# Redesigning a minibinder for a Streptomyces flavin reductase

The target is a flavin reductase family protein from Streptomyces: MAPVDPGEFRDALSRFASGVTVVAGLDEAGAPAGLACQSFASLSLDPPLVLFCVARTSSSWARLRPTGRFGISVLAEDQRGECRTLGSRSADKFADLGWHAGRDPGTVLLDGALAHLECTVERIADGGDHEVVIGRVTALTTPRPDGRPLLYFRSRFGTGRFTEPVRTDLTDEHPALWL

The starting design is a 71-residue minibinder: SAARRRFAELEERAERLLREAARRNPEIDVEGGLFAFMQFVEDANDPRVGNLDTPEGREAAIRYLREKYLR

Structure prediction before any mutation:
């Protein structure tokens, strides 16, 4: 029986469109570190939990893991450059990024993002060649409530076009949002 | 560090290859392809990448990218 081909696996899964986040914080020396991550999901409302998946070989995560803290920035459509900068050869990548410290010690948040989450590490689970990092959300803000997301699909960055609501003469909007 | 330098050189080669590919096929997104490549390179269990500490592993990573975008 042939194993699942890694190329076929990646190709199939790339068809699941995602947003892009940046996970970032100050390492034990007080220097900023971070990575772009598309494997982000909400997990729980009570307690408030999120998750992301990260390769065991990630040097950026190796710097952040022992601190037990990180920020998450949900990237807006105009932030594909931040992904490029995080992958650059610059010795000081964060000098070329707009960022600020969060409310909690040791979190790093990117300027201009749709949403900011600040987290402590709740648990880290084995995920094969990756770890599943579960974060407990201790603070959150939505600094660009009307912004549009940076999307990623089949190795392409994109922006969303969303169906427009059908205008009715209702005085209230539907409040339900599904997670 | 030597490891960081090797990764930076690999990334630069990948970007040049993607720019060449994009000249032939405008549907190729260089930055999106590079983002995918960085995730691919970090997967230590992918048999097509191999050991990036060796020249052979780095060449295999570039060969994978070439087959994906220039074949």
């Amino acid at each position: 029986m042939a194993p699942v081909d890694p190329g076929e696996f990646r190709d199939a899964l790339s068809r699941f469109a995602s947003g892009v986040t940046v996970v970032a914080g100050l390492d034990e020396a007080g220097a900023p570190a971070g990575l772009a991550c598309q494997s982000f999901a909400s997990l729980s409302l009570d307690p408030p939990l999120v998750l992301f998946c990260v390769a065991r070989t990630s040097s950026s995560w190796a710097r952040l893991r022992p601190t037990g803290r990180f920020g998450i920035s949900v990237l807006a459509e105009d932030q594909r450059g931040e992904c490029r900068t995080l992958g650059s050869r610059s010795a000081d990548k964060f000098a070329d990024l707009g960022w600020h410290a969060g409310r909690d010690p040791g979190t790093v948040l990117l300027d201009g993002a749709l949403a900011h989450l600040e987290c402590t590490v709740e648990r880290i689970a084995d995920g094969g060649d990756h770890e599943v990092v579960i974060g407990r959300v201790t603070a959150l803000t939505t600094p660009r409530p009307d912004g549009r997301p940076l999307l990623y699909f089949r190795s392409r960055f994109g922006t969303g076009r969303f169906t427009e609501p059908v205008r009715t003469d209702l005085t209230d909007e539907h409040p339900a949002l599904w997670l | 560090s030597a490891a960081r330098r090797r990764f930076a050189e690999l990334e630069e080669r990948a970007e040049r290859l993607l720019r060449e590919a994009a000249r032939r096929n405008p549907e190729i997104d260089v930055e999106g392809g590079l983002f995918a490549f960085m995730q691919f390179v970090e997967d230590a269990n992918d048999p097509r990448v191999g050991n990036l500490d060796t020249p052979e592993g780095r060449e295999a990573a570039i060969r994978y990218l070439r087959e994906k975008y220039l074949r």

The site is rich in arginine. The target presents Arg10, Arg80 and Arg84 on helices, Arg89 on a loop, and Arg156 on a strand, with the aromatic Tyr152 and Phe157 close by. Its loops also supply Thr57, Ser155 and the acidic Asp129. The binder meets this surface mainly with helix 2 and the loops on either side, helped by helix 1.

Every structure and every effect on binding described here is computed, with nothing measured in a lab. Each mutant is built on and compared with the parent, the best design up to that point. Substitutions always refer to the binder.

## Glu11His and Gly32Asp

With Glu11His and Gly32Asp, the mutant is expected to be a weaker binder. In the parent, Glu11 on helix 1 only grazes the target's Ser88, while Gly32 on helix 2 hydrogen-bonds through its backbone to the target's Tyr152. The mutant has no reliable pose. A side chain may crowd the close approach that glycine allows, though the histidine could also be responsible.

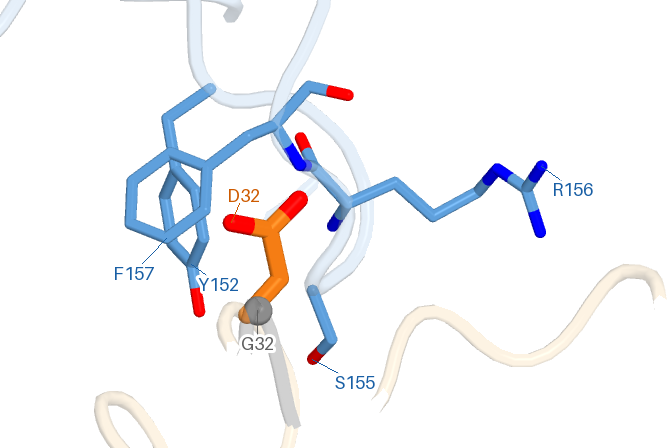
Gly32Asp overlaid on the parent's pose near the target's Tyr152, Ser155, Arg156 and Phe157, with the old side chain gray, the new one orange and target residues blue. In every panel, a dashed line is a polar contact in that particular model; the description keeps to bonds found in a majority of the models.

## Glu15Arg and Arg23Ser

Glu15Arg with Arg23Ser is expected to give a weaker binder. Both lie on helix 1, where Glu15 forms a salt bridge with the target's Arg84 and Arg23 has no steady partner. The mutant cannot be placed with confidence, but turning an attractive charge pair into a repulsive one is a plausible cause.

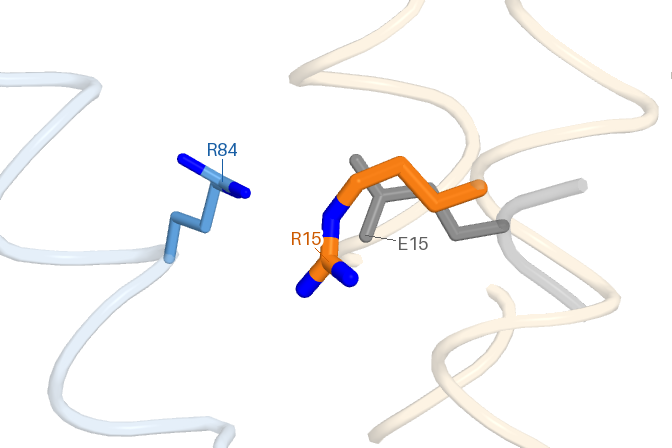
Glu15Arg beside the target's Arg84.

## Asp46Glu and Pro47Ile

The mutant carrying Asp46Glu and Pro47Ile is expected to be a weaker binder. In the loop after helix 2, Asp46 forms a salt bridge with the target's Arg10, while Pro47 makes no lasting contact. No dependable pose emerges. Glutamate keeps the charge but moves it outward, and losing proline may loosen the loop, so either could disturb that pairing.

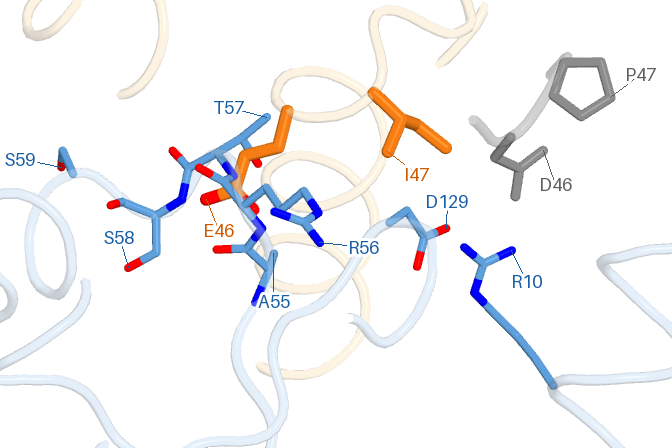
Asp46Glu and Pro47Ile overlaid on the parent's pose, with the target's Arg10, Ala55 to Ser59, and Asp129.

## Asn25Asp, Glu31Asp and Glu42Ala

Together, Asn25Asp, Glu31Asp and Glu42Ala are expected to make a weaker binder. Asn25 is a loop residue with no regular target contact. On helix 2, Glu31 pairs with the target's Arg80 and lies against its Phe157, and the backbone of Glu42 hydrogen-bonds to its Thr57. Shortening one acid and removing another may suit this positive surface poorly, but the mutant's pose is too uncertain to tell.

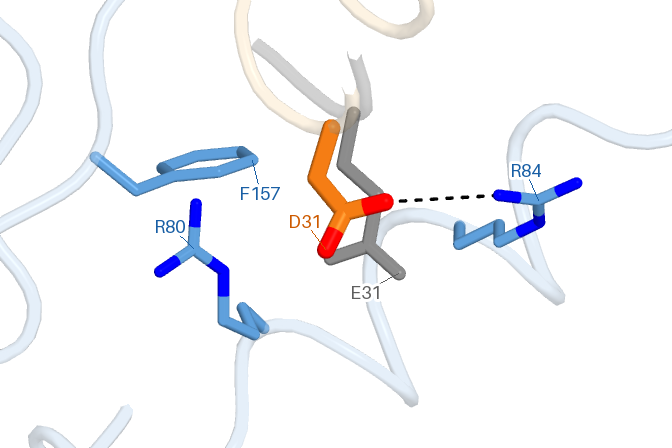
Glu31Asp near the target's Arg80, Arg84 and Phe157.

## Asp29Gly and Tyr69Glu

A weaker binder is expected from Asp29Gly and Tyr69Glu. Asp29, in the loop before helix 2, forms a salt bridge with the target's Arg80, rests on its Arg156 and hydrogen-bonds to the backbone of its Phe157. Tyr69 on helix 3 merely brushes the target's Ser155. The mutant lacks a convincing pose, and the loss of the well-connected aspartate is the likelier reason.

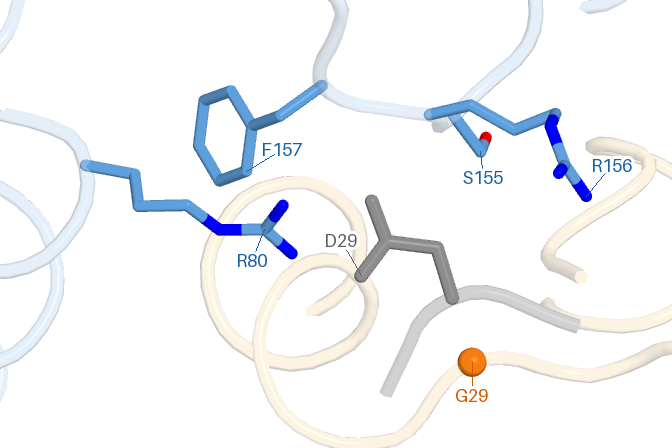
Asp29Gly overlaid on the parent's pose, with the target's Arg80, Ser155, Arg156 and Phe157.

## Phe40Met and Arg48Thr

With Phe40Met and Arg48Thr, the mutant is expected to be a stronger binder. On helix 2, Met40 lies against the target's Arg10 as phenylalanine did. In the following loop, Arg48 touched the target's Pro6 but held a positive charge near Arg10, whereas Thr48 hydrogen-bonds to that arginine. The binder's Ala44 also gains packing and a backbone hydrogen bond with the target's Thr57.

Trading repulsion for a hydrogen bond probably helps, although methionine may contribute. Both substitutions pass into the new parent.

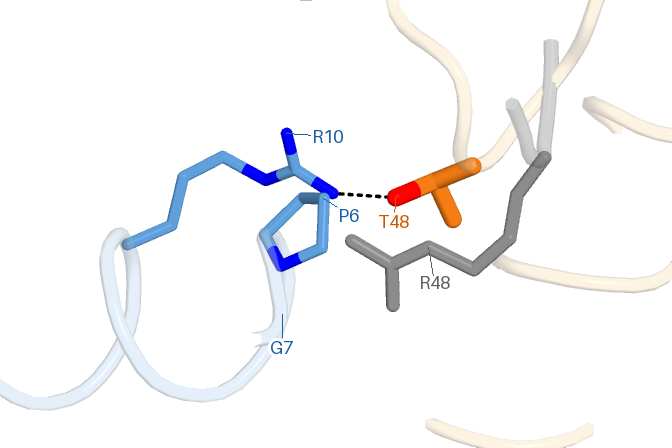
Arg48Thr with the target's Pro6, Gly7 and Arg10.

## Ala36Glu and Asp43Asn

Ala36Glu plus Asp43Asn is expected to yield a stronger binder. Glu36 on helix 2 keeps alanine's backbone hydrogen bond to the target's Tyr152 and adds one to its Ser155, which the binder's Lys68 now also reaches. In the loop, Asp43 only skimmed the target's Ala55, Thr57 and His130. Asn43 settles against Ala55 and hydrogen-bonds to the target's Asp129.

An amide can donate a hydrogen bond to an acid that would repel aspartate, which may explain part of the gain. Both substitutions are kept.

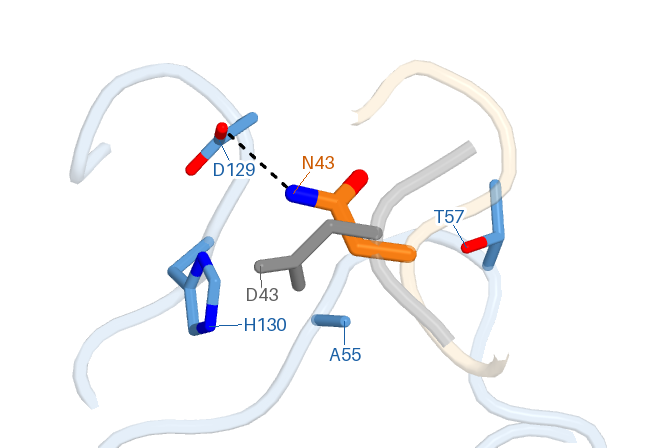
Asp43Asn among the target's Ala55, Thr57, Asp129 and His130.

## Asp29Glu, Gly33Glu and Glu42Pro

The combination of Asp29Glu, Gly33Glu and Glu42Pro is expected to be a far weaker binder. In the parent, Asp29 engages the target's Arg156 and Phe157, and Gly33 on helix 2 bonds backbone to backbone with its Ser155. Glu42 now has a salt bridge to the target's Arg89 as well as its bond to Thr57.

The mutant has no trustworthy pose. Longer side chains may not fit at 29 and 33, while proline removes a charge and could distort the end of helix 2.

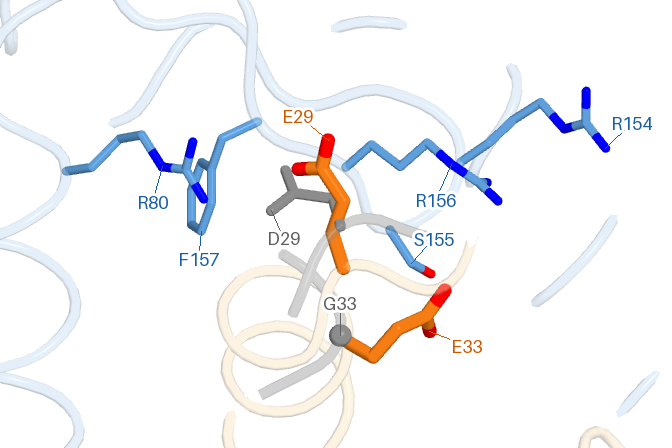
Asp29Glu and Gly33Glu near the target's Arg80 and Arg154 to Phe157.

## Glu15Lys and Gly32Met

Glu15Lys and Gly32Met are expected to produce a far weaker binder. Lysine puts a positive charge where Glu15 paired with the target's Arg84, and methionine adds bulk where the backbone of Gly32 met its Tyr152. The mutant's placement is unresolved. Both changes echo earlier losses, suggesting an acid at 15 and glycine at 32, though neither position is tested alone.

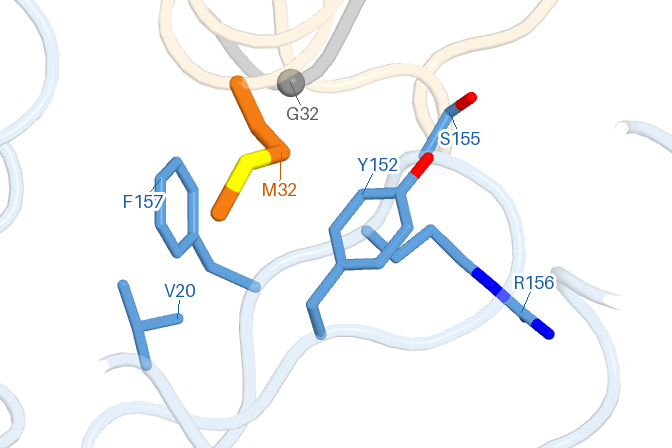
Gly32Met with the target's Val20, Tyr152, Ser155, Arg156 and Phe157.

## Tyr64Phe and Lys68Phe

With Tyr64Phe and Lys68Phe on helix 3, a weaker binder is expected. Position 64 scarcely reaches the target's Arg10 with either ring. Lys68 hydrogen-bonded to the target's Ser155, but Phe68 finds no stable contact, and the binder's Glu36 loses its backbone bond to the target's Tyr152. These polar losses may matter, though the tyrosine hydroxyl could also have a role within the binder.

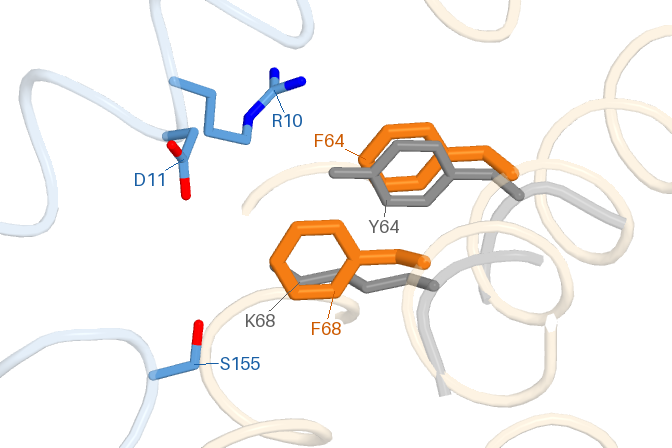
Tyr64Phe and Lys68Phe with the target's Arg10, Asp11 and Ser155.

## Gly33Ala and Val49Leu

The Gly33Ala and Val49Leu mutant is expected to be a stronger binder. Ala33 preserves the backbone bond to the target's Ser155, and loop position 49 has no steady target contact before or after. The binder's Glu11 gains a hydrogen bond to the backbone of the target's Arg89, but the bonds from Glu36 to Tyr152 and from Lys68 to Ser155 disappear.

The contacts don't explain the gain, and they suggest that those lost bonds are dispensable. Alanine may steady helix 2, since it favors helices more than glycine does. This mutant becomes the parent.

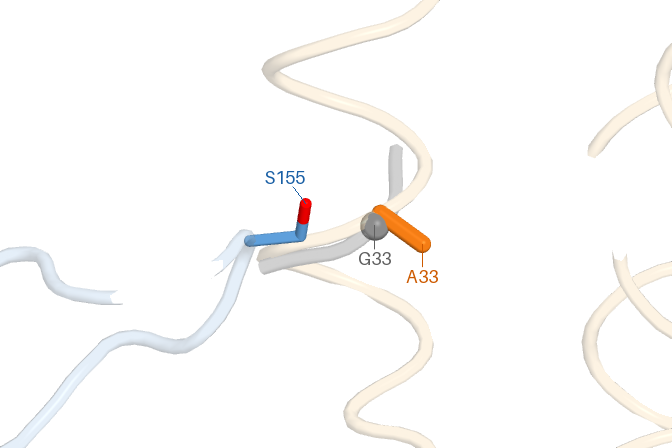
Gly33Ala beside the target's Ser155.

## Phe7Ile, Ala8Leu and Val41Leu

Phe7Ile, Ala8Leu and Val41Leu are together expected to make a stronger binder. On helix 1, Ile7 takes over phenylalanine's packing against the target's Arg89. Ala8 hardly reached that arginine, but Leu8 lies against both it and Ser90. On helix 2, Leu41 turns valine's glancing contact into a backbone hydrogen bond to Arg89.

Elsewhere, the binder's Glu11 gives up a salt bridge with the target's Arg84 and hydrogen-bonds to Ser88, while Glu31 switches from Arg80 to Arg84. Glu36 regains its bond to the target's Tyr152, and Glu42 leaves its Ser58. Aliphatic side chains plausibly fit well along the hydrocarbon stem of Arg89. All three are carried forward.

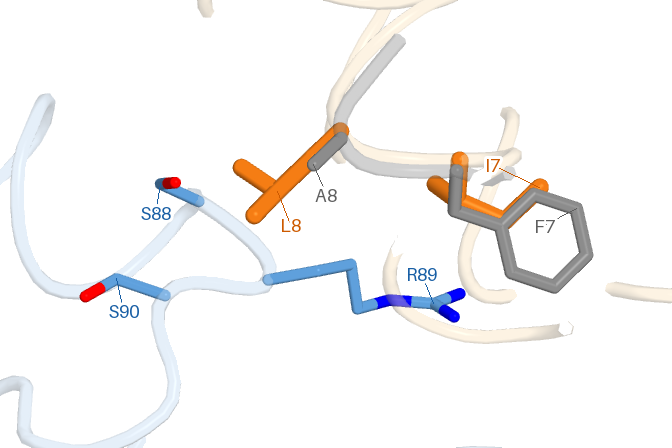
Ala8Leu and Phe7Ile with the target's Ser88, Arg89 and Ser90.

## Glu15Asp and Ala44Val

Glu15Asp with Ala44Val is expected to be a weaker binder. Asp15 still pairs with the target's Arg84, now joined by the binder's Glu11, and Val44 keeps alanine's contacts with the target's Thr57. On helix 2, however, Met38 loses its packing on the target's Arg84 and Ser88, and Gln39 its hydrogen bond to the target's Gln38. A shorter acid or a bulkier loop residue may shift that helix.

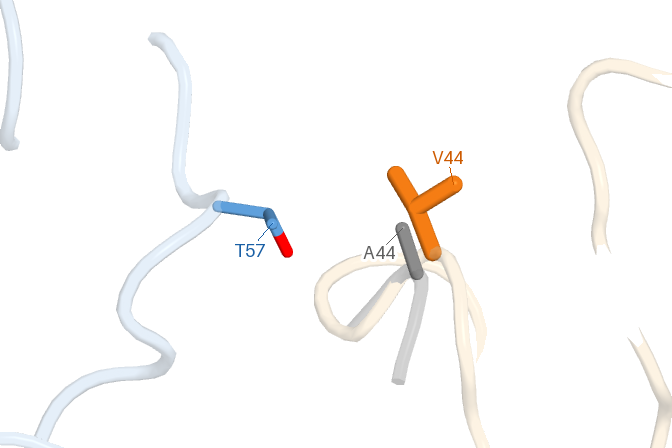
Ala44Val beside the target's Thr57.

## Ala33Asn and Asn43Tyr

A far weaker binder is expected from Ala33Asn and Asn43Tyr. In the parent, Ala33 sits backbone to backbone with the target's Ser155, and Asn43 fits against its Ala55 while bonding to Asp129. No pose can be assigned confidently to the mutant. Both residues grow at close contacts, so crowding at either is plausible.

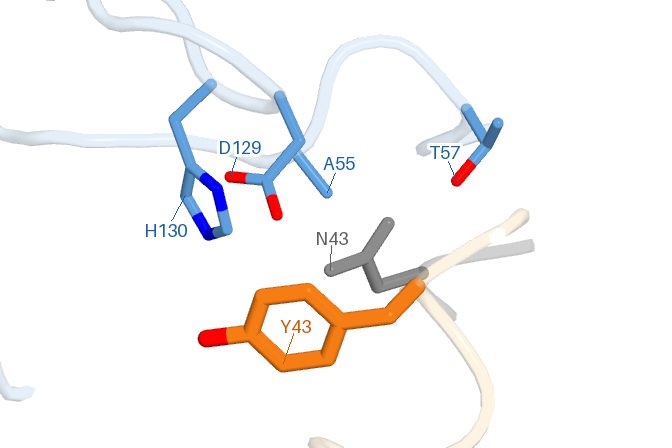
Asn43Tyr among the target's Ala55, Thr57, Asp129 and His130.

## Leu8Phe and Tyr69Gln

With Leu8Phe and Tyr69Gln, the mutant is expected to be a far weaker binder. Phe8 keeps leucine's contact with the target's Arg89 but loses Ser90, and Gln69 drops tyrosine's faint touch on its Ser155. The binder's Arg4 leaves the target's Ala91, and Glu11 abandons Ser88 for a salt bridge with Arg84.

The rigid ring may unseat helix 1 from this loop. Both mutants that replace Tyr69 lose ground, however, so that residue may also matter.

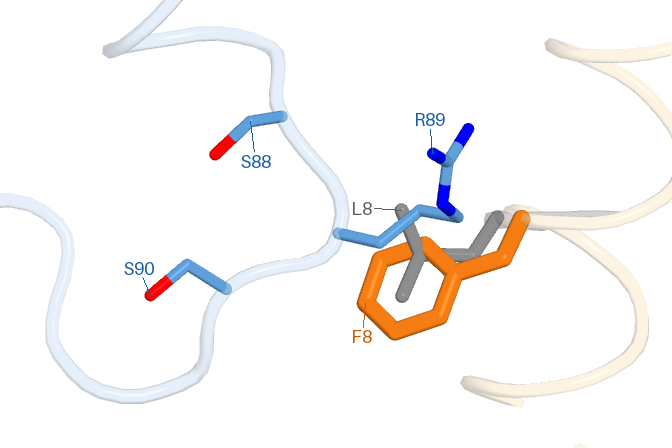
Leu8Phe with the target's Ser88, Arg89 and Ser90.

## Glu31Asp and Leu41Arg

Glu31Asp and Leu41Arg are expected to give a weaker binder. Asp31 stays against the target's Phe157 but pairs with and leans on Arg80, where glutamate paired with Arg84. Arg41 replaces leucine's backbone bond to the target's Arg89 with a bond to the backbone of its Gly87, and lies against Arg89, bringing like charges together. The binder's Met38 also loses contact with Arg84. Repulsion and the shorter acid could each contribute.

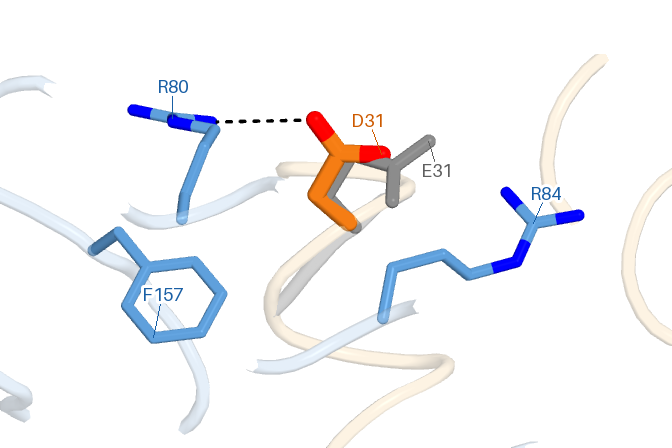
Glu31Asp with the target's Arg80, Arg84 and Phe157.

## The resulting design

The best design is the parent established by Phe7Ile, Ala8Leu and Val41Leu, which also carries Gly33Ala, Ala36Glu, Phe40Met, Asp43Asn, Arg48Thr and Val49Leu. It has a confidently predicted interface and is expected to be a far stronger binder than the starting design.

Its sequence is: SAARRRILELEERAERLLREAARRNPEIDVEGALFEFMQMLENANDPTLGNLDTPEGREAAIRYLREKYLR

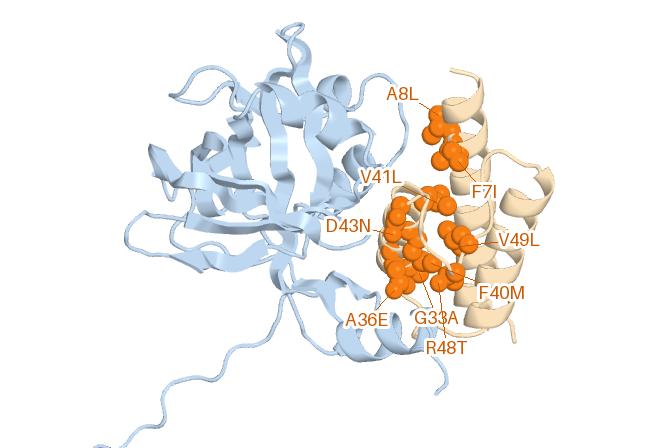
The whole final complex, with the target pale blue, the binder pale orange and side chains that differ from the start as orange spheres.

## What this target wants

The predictions favor acids facing the target's arginines: the binder's Glu15 and Glu31 at Arg84, Glu42 at Arg89, and Asp46 at Arg10. They also favor neutral polar residues where like charges would meet, with Thr48 at the target's Arg10 and Asn43 at its Asp129.

Helix 2 carries the core of the modelled interface. The binder's Phe35 lies against the target's Ala36, Cys83, Tyr152 and Phe157, while Met38 and Met40 cover Arg84 and Arg10. Small residues at 32 and 33 appear to suit the backbone bonds to the target's Tyr152 and Ser155, flanked by the binder's Asp29 and Glu36. Around the target's Arg89, the preferred set is the aliphatic Ile7, Leu8 and Leu41.

The predictions discourage positive charge at binder positions 15, 41 and 48, anything beyond glycine at 32 or alanine at 33, aromatic rings at 8 and 43, and changing the length of the paired acids. Since every mutant combines substitutions, each of these preferences remains an inference.